The target was a DUF2000 domain-containing protein from Hyphomicrobiales.

Target sequence: MSEKAVILVDREIPLGFLANAVAVVSFSLGQAVDRICGGEVNDADGNLYRGVIHVPLPVLAATAPRMSQIREKIRSKGFLEVVAVDFTAQAQRPQTYEAYSEVMAGTLAGDIVHRTLALYGPRNLIDKLTGNLPLLR

Starting nanobody (VHH) binder, numbered sequentially along the chain: QVQLQESGGGLVQPGGSLRLSCAASGSPVSDYDIGWYRQPPGKQREWVATIEKKGDIFYADSVKGRFAISRDNAKNTVYLQMNDLKPEDTAVYYCNAEAGPDDSWGQGTQVTVSS

Co-folded model of the target and the binder:
């Protein structure tokens, strides 16, 4: 595959929240990346199941500062081909998207605290950004 | 440690061709992933192409089929052959050598595509 997808998570967040944070960025990544899901499949009885993502999606452990550094590298080196979806601590408390938007607009980039980060793009760029990060255990 | 010097830029008409060179000194170019980047006027820098030390080659979508990156280890040089040039290819072109956490950058060479 010439493209690669990864999810980065802060392993220090509670398990239930971690699952939610991974789900949030996965959903948004699925909308942002055209044709990332495969077709319907059958079981042996002929029942139909909707397609799921057709590329590997490893989940890697990364600290919040490291996720911020990765995002800055994407901007500073101009990796326009990389799709990035951020889930931030700033997104946890607002009860509407409008409130979330206002919190984010009032937060400097250096004050953003990442919880998860989904990335998709050319394999060389994704590897450059994430190649030394361990799988989440 | 590696020093990079770009050359080969200039003024060219749309549809024309240029070959950029990135001459390395201080270390073999084959020890690095070498990339070409460009900064269009008034815009942020953007990635163009990479040749990895292992020889794998990658291109930005905007240049696929028109640009070709290559490496000549004997001359310690990486090239960017740019064909079918368009006005939107106008930029300062930089080469970059990736070495651990720090990058080495050249000084850049201007490419202008204008009728």
């Amino acid at each position: 595959m010439s493209e690669k997808a990864v999810i980065l998570v802060d392993r220090e967040i509670p398990l239930g929240f971690l699952a939610n944070a991974v789900a949030v960025v996965s959903f948004s990544l699925g909308q942002a990346v055209d044709r990332i899901c495969g077709g319907e499949v059958n079981d042996a009885d002929g029942n139909l199941y909707r397609g799921v993502i057709h590329v590997p999606l490893p989940v890697l452990a990364a600290t919040a500062p490291r996720m911020s550094q990765i995002r800055e590298k994407i901007r500073s080196k101009g990796f326009l081909e990389v799709v990035a979806v951020d889930f931030t601590a700033q997104a946890q408390r607002p009860q509407t998207y409008e409130a979330y938007s206002e919190v984010m607009a009032g937060t400097l980039a250096g004050d953003i605290v990442h919880r998860t980060l989904a990335l998709y793009g050319p394999r060389n760029l994704i590897d450059k950004l994430t190649g030394n990060l361990p799988l989440l255990r | 440690q590696v020093q990079l010097q770009e050359s080969g830029g200039g003024l060219v008409q749309p549809g024309g061709s240029l070959r950029l060179s990135c001459a390395a000194s201080g270390s073999p170019v084959s020890d690095y992933d070498i990339g070409w980047y460009r900064q269009p006027p008034g815009k942020q820098r953007e990635w163009v192409a990479t040749i990895e030390k292992k020889g794998d080659i990658f291109y930005a979508d905007s240049v696929k089929g028109r640009f070709a990156i290559s490496r000549d280890n004997a001359k310690n040089t990486v090239y960017l052959q740019m064909n079918d040039l368009k006005p939107e290819d106008t930029a300062v072109y930089y080469c970059n050598a990736e070495a651990g956490p720090d990058d080495s950058w050249g000084q850049g060479t201007q490419v202008t595509v204008s009728s």

All structures and binding effects described here were computed, and none was measured.

When p.Asp33Arg + p.Asp56Lys + p.Phe58Leu was modeled, the complex with the target was greatly destabilized. In the starting binder, CDR1 Asp33 had grazed target Lys128, CDR2 Asp56 had grazed target Arg123, and CDR2 Phe58 had packed against target Arg123 and Asn124. The candidate had no reliable pose. Placing two positive side chains near positive target residues may have caused repulsion.

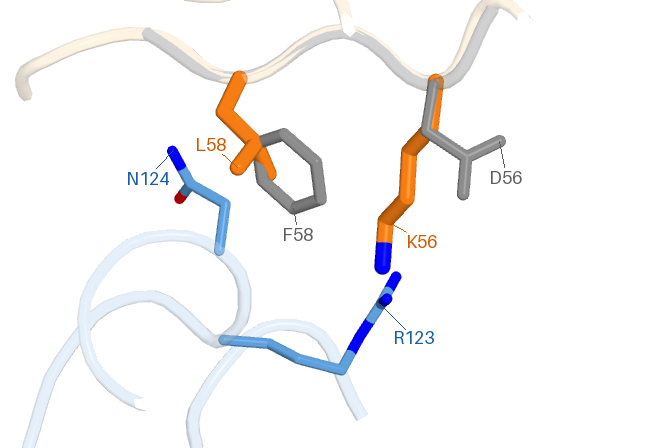
Binder p.Phe58Leu and p.Asp56Lys overlaid on the earlier pose near target Arg123 and Asn124, with old side chains gray, new ones orange and target residues blue. Here and below, any dashes link polar atoms that lie close in one sampled model; a bond that most other predictions lack is treated as absent in the text.

Against the target, the p.Asp56Tyr + p.Glu98Lys candidate was predicted to perform far worse than the incumbent, still the starting design. CDR3 Glu98 had formed salt bridges with three helical target lysines, Lys73, Lys77 and Lys128, whereas Asp56 had made only marginal contact. Reversing the charge amid those lysines was the likelier reason that no credible pose emerged.

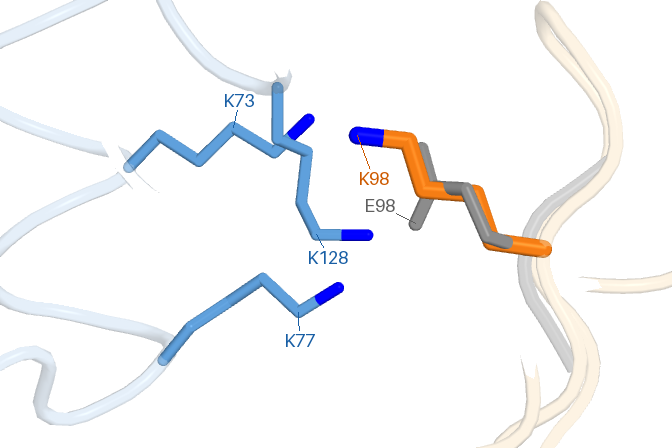
Binder p.Glu98Lys overlaid on the earlier pose beside target Lys73, Lys77 and Lys128.

For p.Thr50Val + p.Glu98Ile + p.Asp103Leu, predicted affinity was sharply lowered, and placement became uncertain. CDR2 Thr50 had only brushed target Asn124, but CDR3 Asp103 had joined Glu98 in pairing with target Lys77. Hydrocarbon side chains cannot make salt bridges, so the lysines were probably left short of partners.

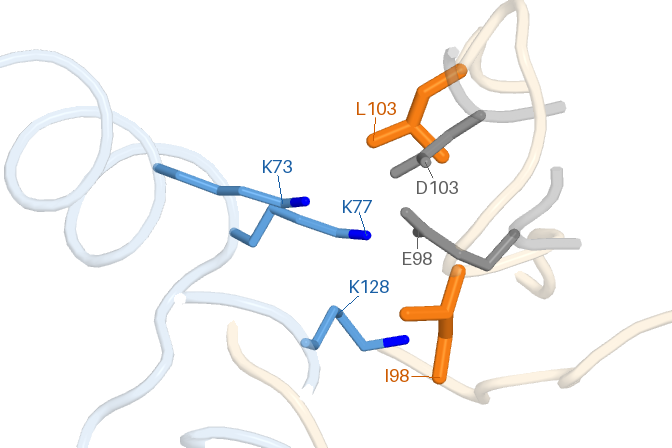
Binder p.Glu98Ile and p.Asp103Leu overlaid on the earlier pose by target Lys73, Lys77 and Lys128.

The combination p.Glu52Thr + p.Asp56Lys + p.Glu98Asp seemed to hurt predicted binding badly, leaving no dependable pose. CDR2 Glu52 had lain at the edge of target Asn124. Aspartate kept the charge at binder position 98 but, being one carbon shorter, may not have reached all three target lysines. Lys56 near target Arg123 was another possible cause.

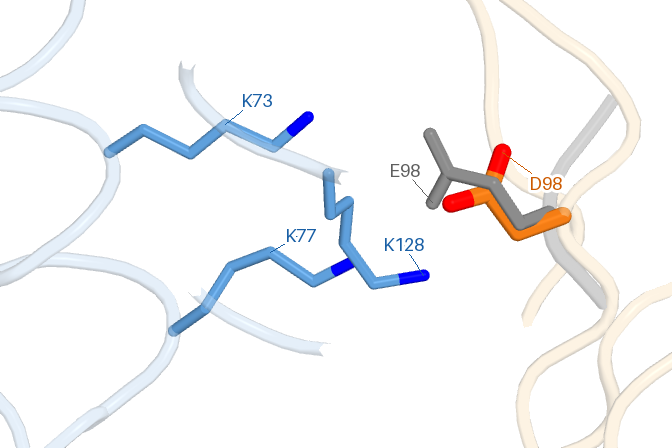
Binder p.Glu98Asp overlaid on the earlier pose among target Lys73, Lys77 and Lys128.

With p.Asp56Glu + p.Phe58His + p.Glu98Trp made, the binder was expected to bind far worse, and it could not be placed with confidence. Position 56 stayed acidic, but a more polar ring replaced the one resting on target Arg123 and Asn124. Bulky, neutral tryptophan also could not reproduce the three salt bridges of Glu98, plausibly the larger loss.

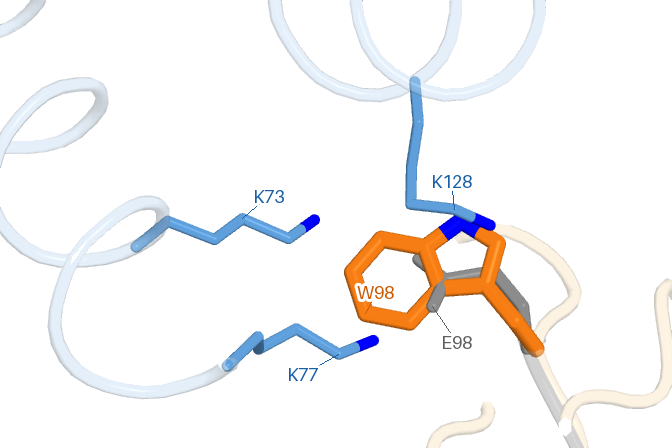
Binder p.Glu98Trp overlaid on the earlier pose next to target Lys73, Lys77 and Lys128.

Carrying p.Asp33Tyr + p.Phe58Arg, the binder formed a much weaker predicted interaction than the incumbent did. Its pose was unresolved even with both CDR3 salt-bridging residues intact. Tyr33 removed an acid near target Lys128, and Arg58 put a positive charge where phenylalanine had packed against target Arg123. Either could have been responsible.

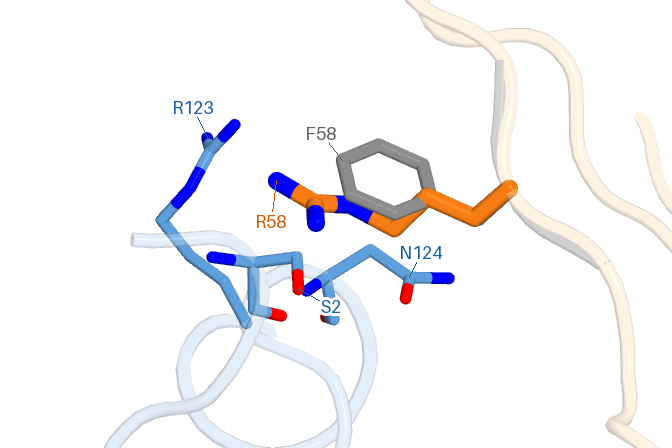
Binder p.Phe58Arg overlaid on the earlier pose with target Ser2, Arg123 and Asn124.

Modeling p.Asp33Asn + p.Asp103Asn strongly destabilized the complex, and no trustworthy pose remained. Asp33 had sat near target Lys128, and Asp103 had paired with target Lys77. Asparagine has nearly the shape of aspartate without its charge, which suggested that charge itself mattered at one or both positions.

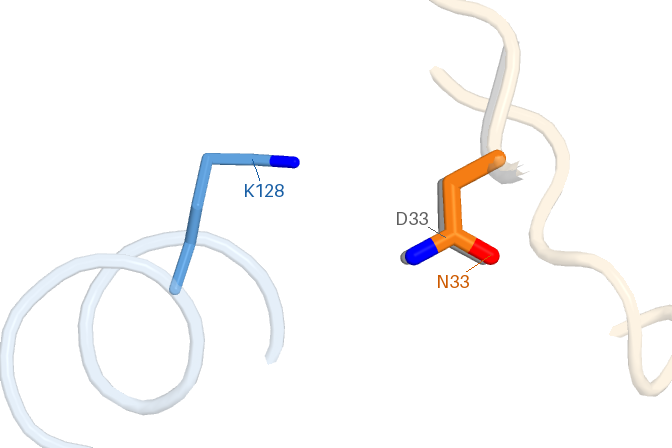
Binder p.Asp33Asn overlaid on the earlier pose near target Lys128.

The p.Asp33Val + p.Asp103Leu candidate fared far worse than the incumbent in the prediction. The same two acids became hydrophobic, and again the binder found no convincing placement. Nonpolar surface appeared to be a poor substitute for carboxylates facing target Lys128 and Lys77.

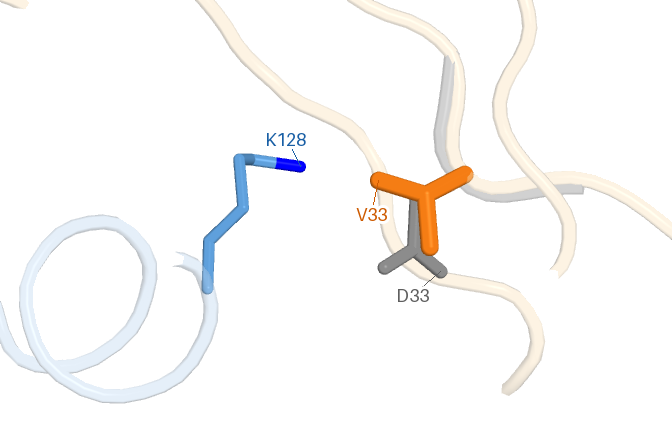
Binder p.Asp33Val overlaid on the earlier pose near target Lys128.

With p.Asp33Glu + p.Glu52Ile, predicted affinity was lowered. The longer Glu33 made salt bridges with target Lys73 and Lys128, while Ile52 lost the faint contact with target Asn124. The pose also shifted. Binder framework Trp47 gained packing on target Asn124 and Lys128, and Thr50 on that same lysine. However, Trp47 lost its backbone hydrogen bond to target Gly78 and its packing on target Glu81, and framework Glu46 left target Leu80. Loosening the hold on this target loop may have outweighed the new salt bridges.

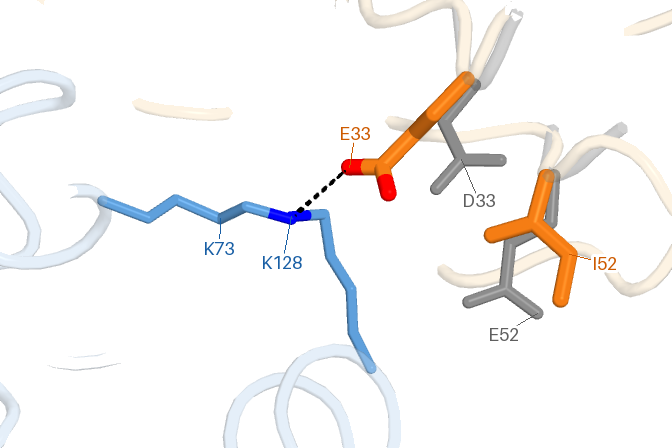
Binder p.Asp33Glu and p.Glu52Ile with target Lys73 and Lys128, the old binder overlaid on the new pose.

The set p.Glu52Phe + p.Phe58Ile + p.Ala99Gly seemed to help predicted binding, and it became the incumbent. Phe52 packed against target Asn124, which glutamate had only skimmed. Ile58 kept contact with that asparagine and traded target Arg123 for Leu125, a natural partner for a branched hydrocarbon. CDR3 position 99 made no steady contact before or after. Binder Trp47 added a backbone hydrogen bond to target Lys77, and Asp56 gained a hydrogen bond to target Asn124. A closer CDR2 fit was a reasonable explanation, though no single replacement could be credited.

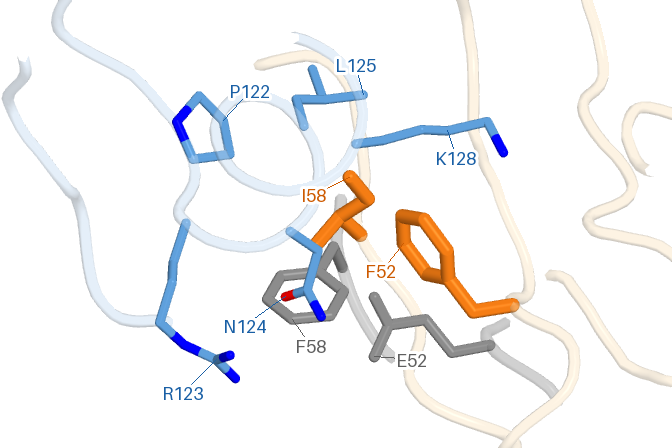
Binder p.Phe58Ile and p.Glu52Phe with target Pro122, Arg123, Asn124, Leu125 and Lys128.

If p.Asp33Phe + p.Glu98Gln + p.Asp103Gly was added to this incumbent, the binder was predicted to bind much worse. Asp33 by now formed a salt bridge with target Lys128, so all three replacements removed charged partners of the target lysines. Glutamine preserved the reach of Glu98 and glycine offered no side chain at all. The lack of a reliable pose was consistent with a need for negative charge here.

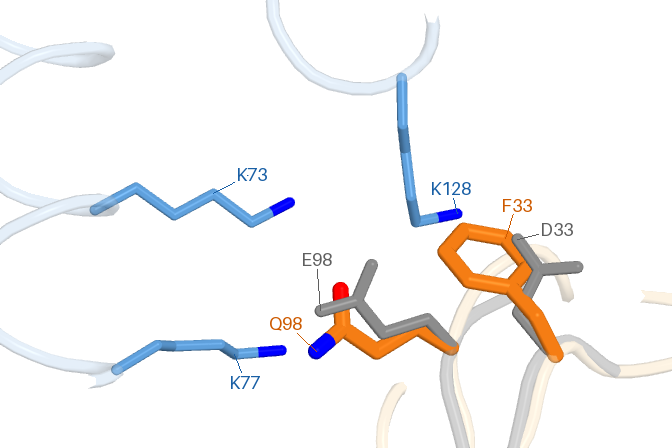
Binder p.Glu98Gln and p.Asp33Phe overlaid on the earlier pose by target Lys73, Lys77 and Lys128.

Carrying p.Phe52Pro + p.Asp56Ser, the binder made a far weaker modeled interaction than the incumbent. Pro52 lost the packing on target Asn124, and Ser56 only grazed that residue where aspartate had hydrogen-bonded to it. Binder Glu98 also stopped packing on target Lys128. The smaller side chains probably covered Asn124 poorly, and proline may have strained the CDR2 backbone.

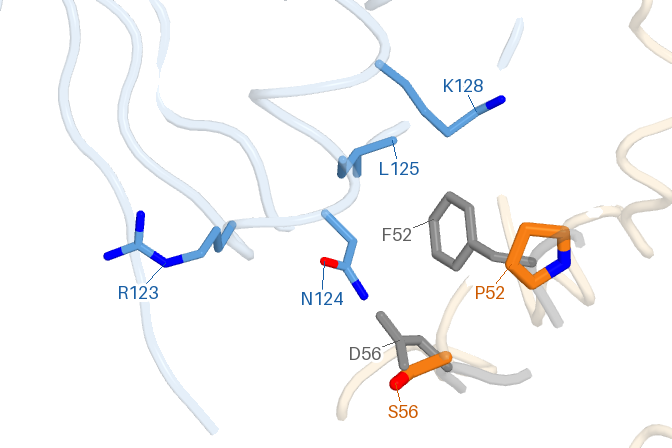
Binder p.Phe52Pro and p.Asp56Ser with target Arg123, Asn124, Leu125 and Lys128.

When p.Phe52Tyr + p.Asn96Asp + p.Asp103Asn was modeled, the complex was severely destabilized and its geometry became uncertain. Binder Asn96, at the base of CDR3, had hydrogen-bonded to target Lys77, so the candidate in effect moved an acid from position 103 to another site beside that lysine. The exact position of the charge may have mattered, or the hydroxyl added at position 52 may have fitted poorly by target Asn124.

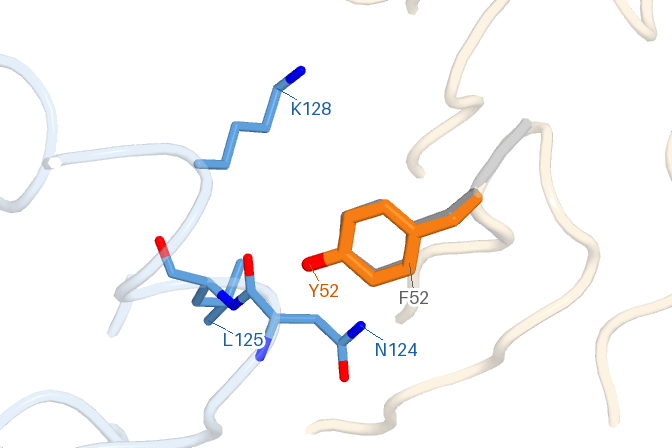
Binder p.Phe52Tyr overlaid on the earlier pose near target Asn124, Leu125 and Lys128.

Against the target, p.Phe52Tyr + p.Ile58Val + p.Asp103Arg was computed to perform far below the incumbent, without a credible pose. Arg103 turned a salt bridge with target Lys77 into a likely repulsion, and Val58 offered less surface for target Asn124 and Leu125. Tyr52 again accompanied the loss of Asp103, so its own effect remained unknown.

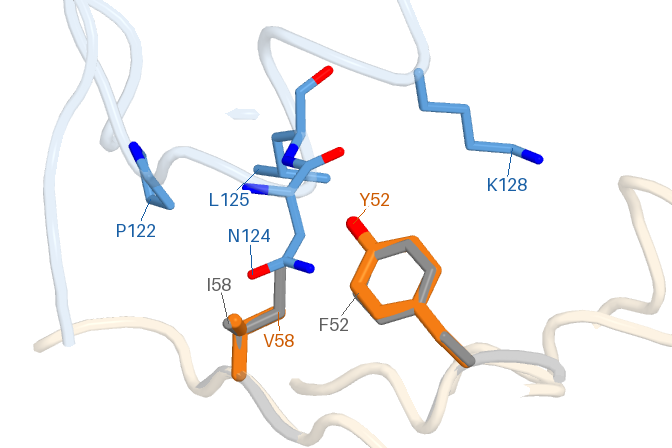
Binder p.Phe52Tyr and p.Ile58Val overlaid on the earlier pose with target Pro122, Asn124, Leu125 and Lys128.

For p.Pro101Asp + p.Asp102Ile, predicted affinity was raised, and both replacements were carried into a new incumbent. Neither CDR3 position touched the target steadily before or after, so the contacts did not explain the gain. Net charge was unchanged. Removing the proline might have let the loop present Glu98 and Asp103 more comfortably, but that was conjecture.

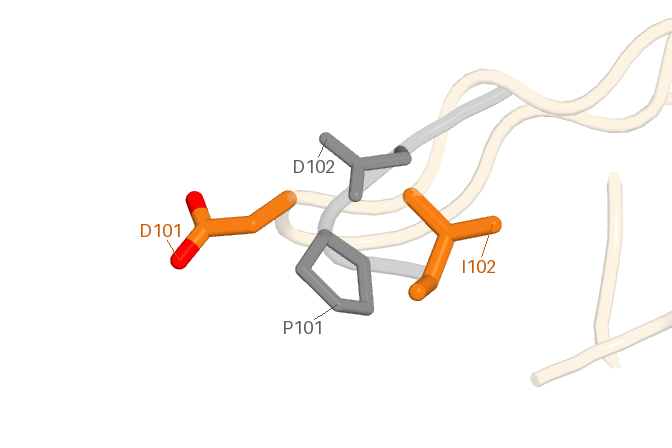
Binder p.Pro101Asp and p.Asp102Ile, with no target residue close enough to be drawn.

The combination p.Asp33Leu + p.Asp56Tyr + p.Ile58Phe appeared to hurt predicted binding greatly. The binder adopted a different pose. Leu33 lost the salt bridge with target Lys128 and merely brushed target Ala89 and Val113. Position 56, previously in light contact with target Asn124, now hydrogen-bonded to the backbone of target Glu102 and packed on it and on target Val103. Phe58 left target Asn124 and Leu125 for target Arg93, Pro94, Ala99 and Val103. These contacts on another surface apparently did not compensate for those given up.

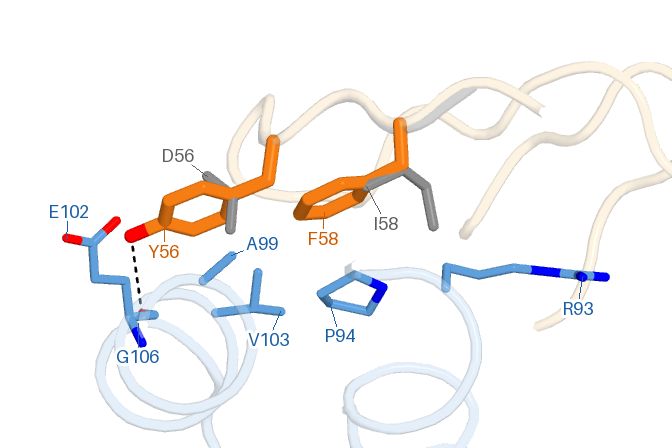
Binder p.Ile58Phe and p.Asp56Tyr with target Arg93, Pro94, Ala99, Glu102, Val103 and Gly106, the old binder overlaid on the new pose.

The best design overall was p.Glu52Phe + p.Phe58Ile + p.Ala99Gly + p.Pro101Asp + p.Asp102Ile. It was predicted to bind far better than the starting nanobody, with a confidently modeled interface.

Final binder sequence: QVQLQESGGGLVQPGGSLRLSCAASGSPVSDYDIGWYRQPPGKQREWVATIFKKGDIIYADSVKGRFAISRDNAKNTVYLQMNDLKPEDTAVYYCNAEGGDIDSWGQGTQVTVSS

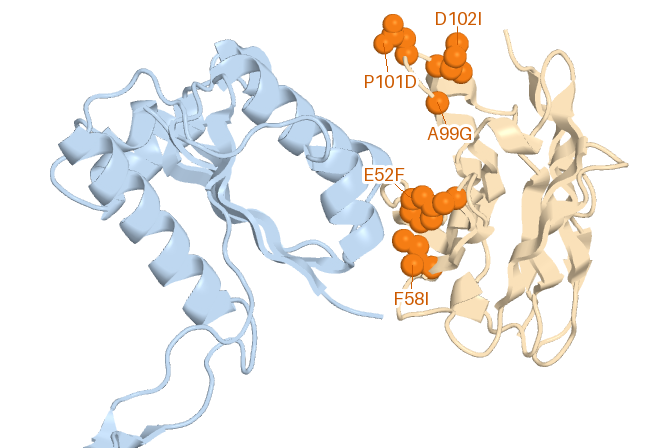
The whole final complex, with the target pale blue, the binder pale orange and side chains that differ from the start shown as orange spheres.

The predictions favored, above all, acids facing the target's lysine cluster. Binder Glu98 bridged Lys73, Lys77 and Lys128, Asp103 paired with Lys77, and Asp33 paired with Lys128, while Asn96 added a hydrogen bond to Lys77. Every candidate that altered one of these four binder residues lost ground, although none was tested alone. The predictions also favored nonpolar packing from CDR2, with Phe52 on target Asn124 and Ile58 on target Asn124 and Leu125.

The framework, left unchanged throughout, carried the rest of the interface. Tyr37 and Trp105 packed on target Lys77, Tyr37 also on Phe79, and Glu46 on Leu80. Trp47 made backbone hydrogen bonds to target Lys77 and Gly78 and packed on target Phe79, Glu81 and Leu125. Binder Asp61 packed on target Glu81 and made a backbone hydrogen bond with it despite their like charges.

The predictions disfavored combinations that neutralized, reversed or resized the lysine-facing acids, replaced Asp56, put positive charge near target Arg123, or pulled the framework off the target loop from Gly78 to Glu81. They left room for change at the noncontacting CDR3 positions 99, 101 and 102, provided the neighboring acids stayed in place.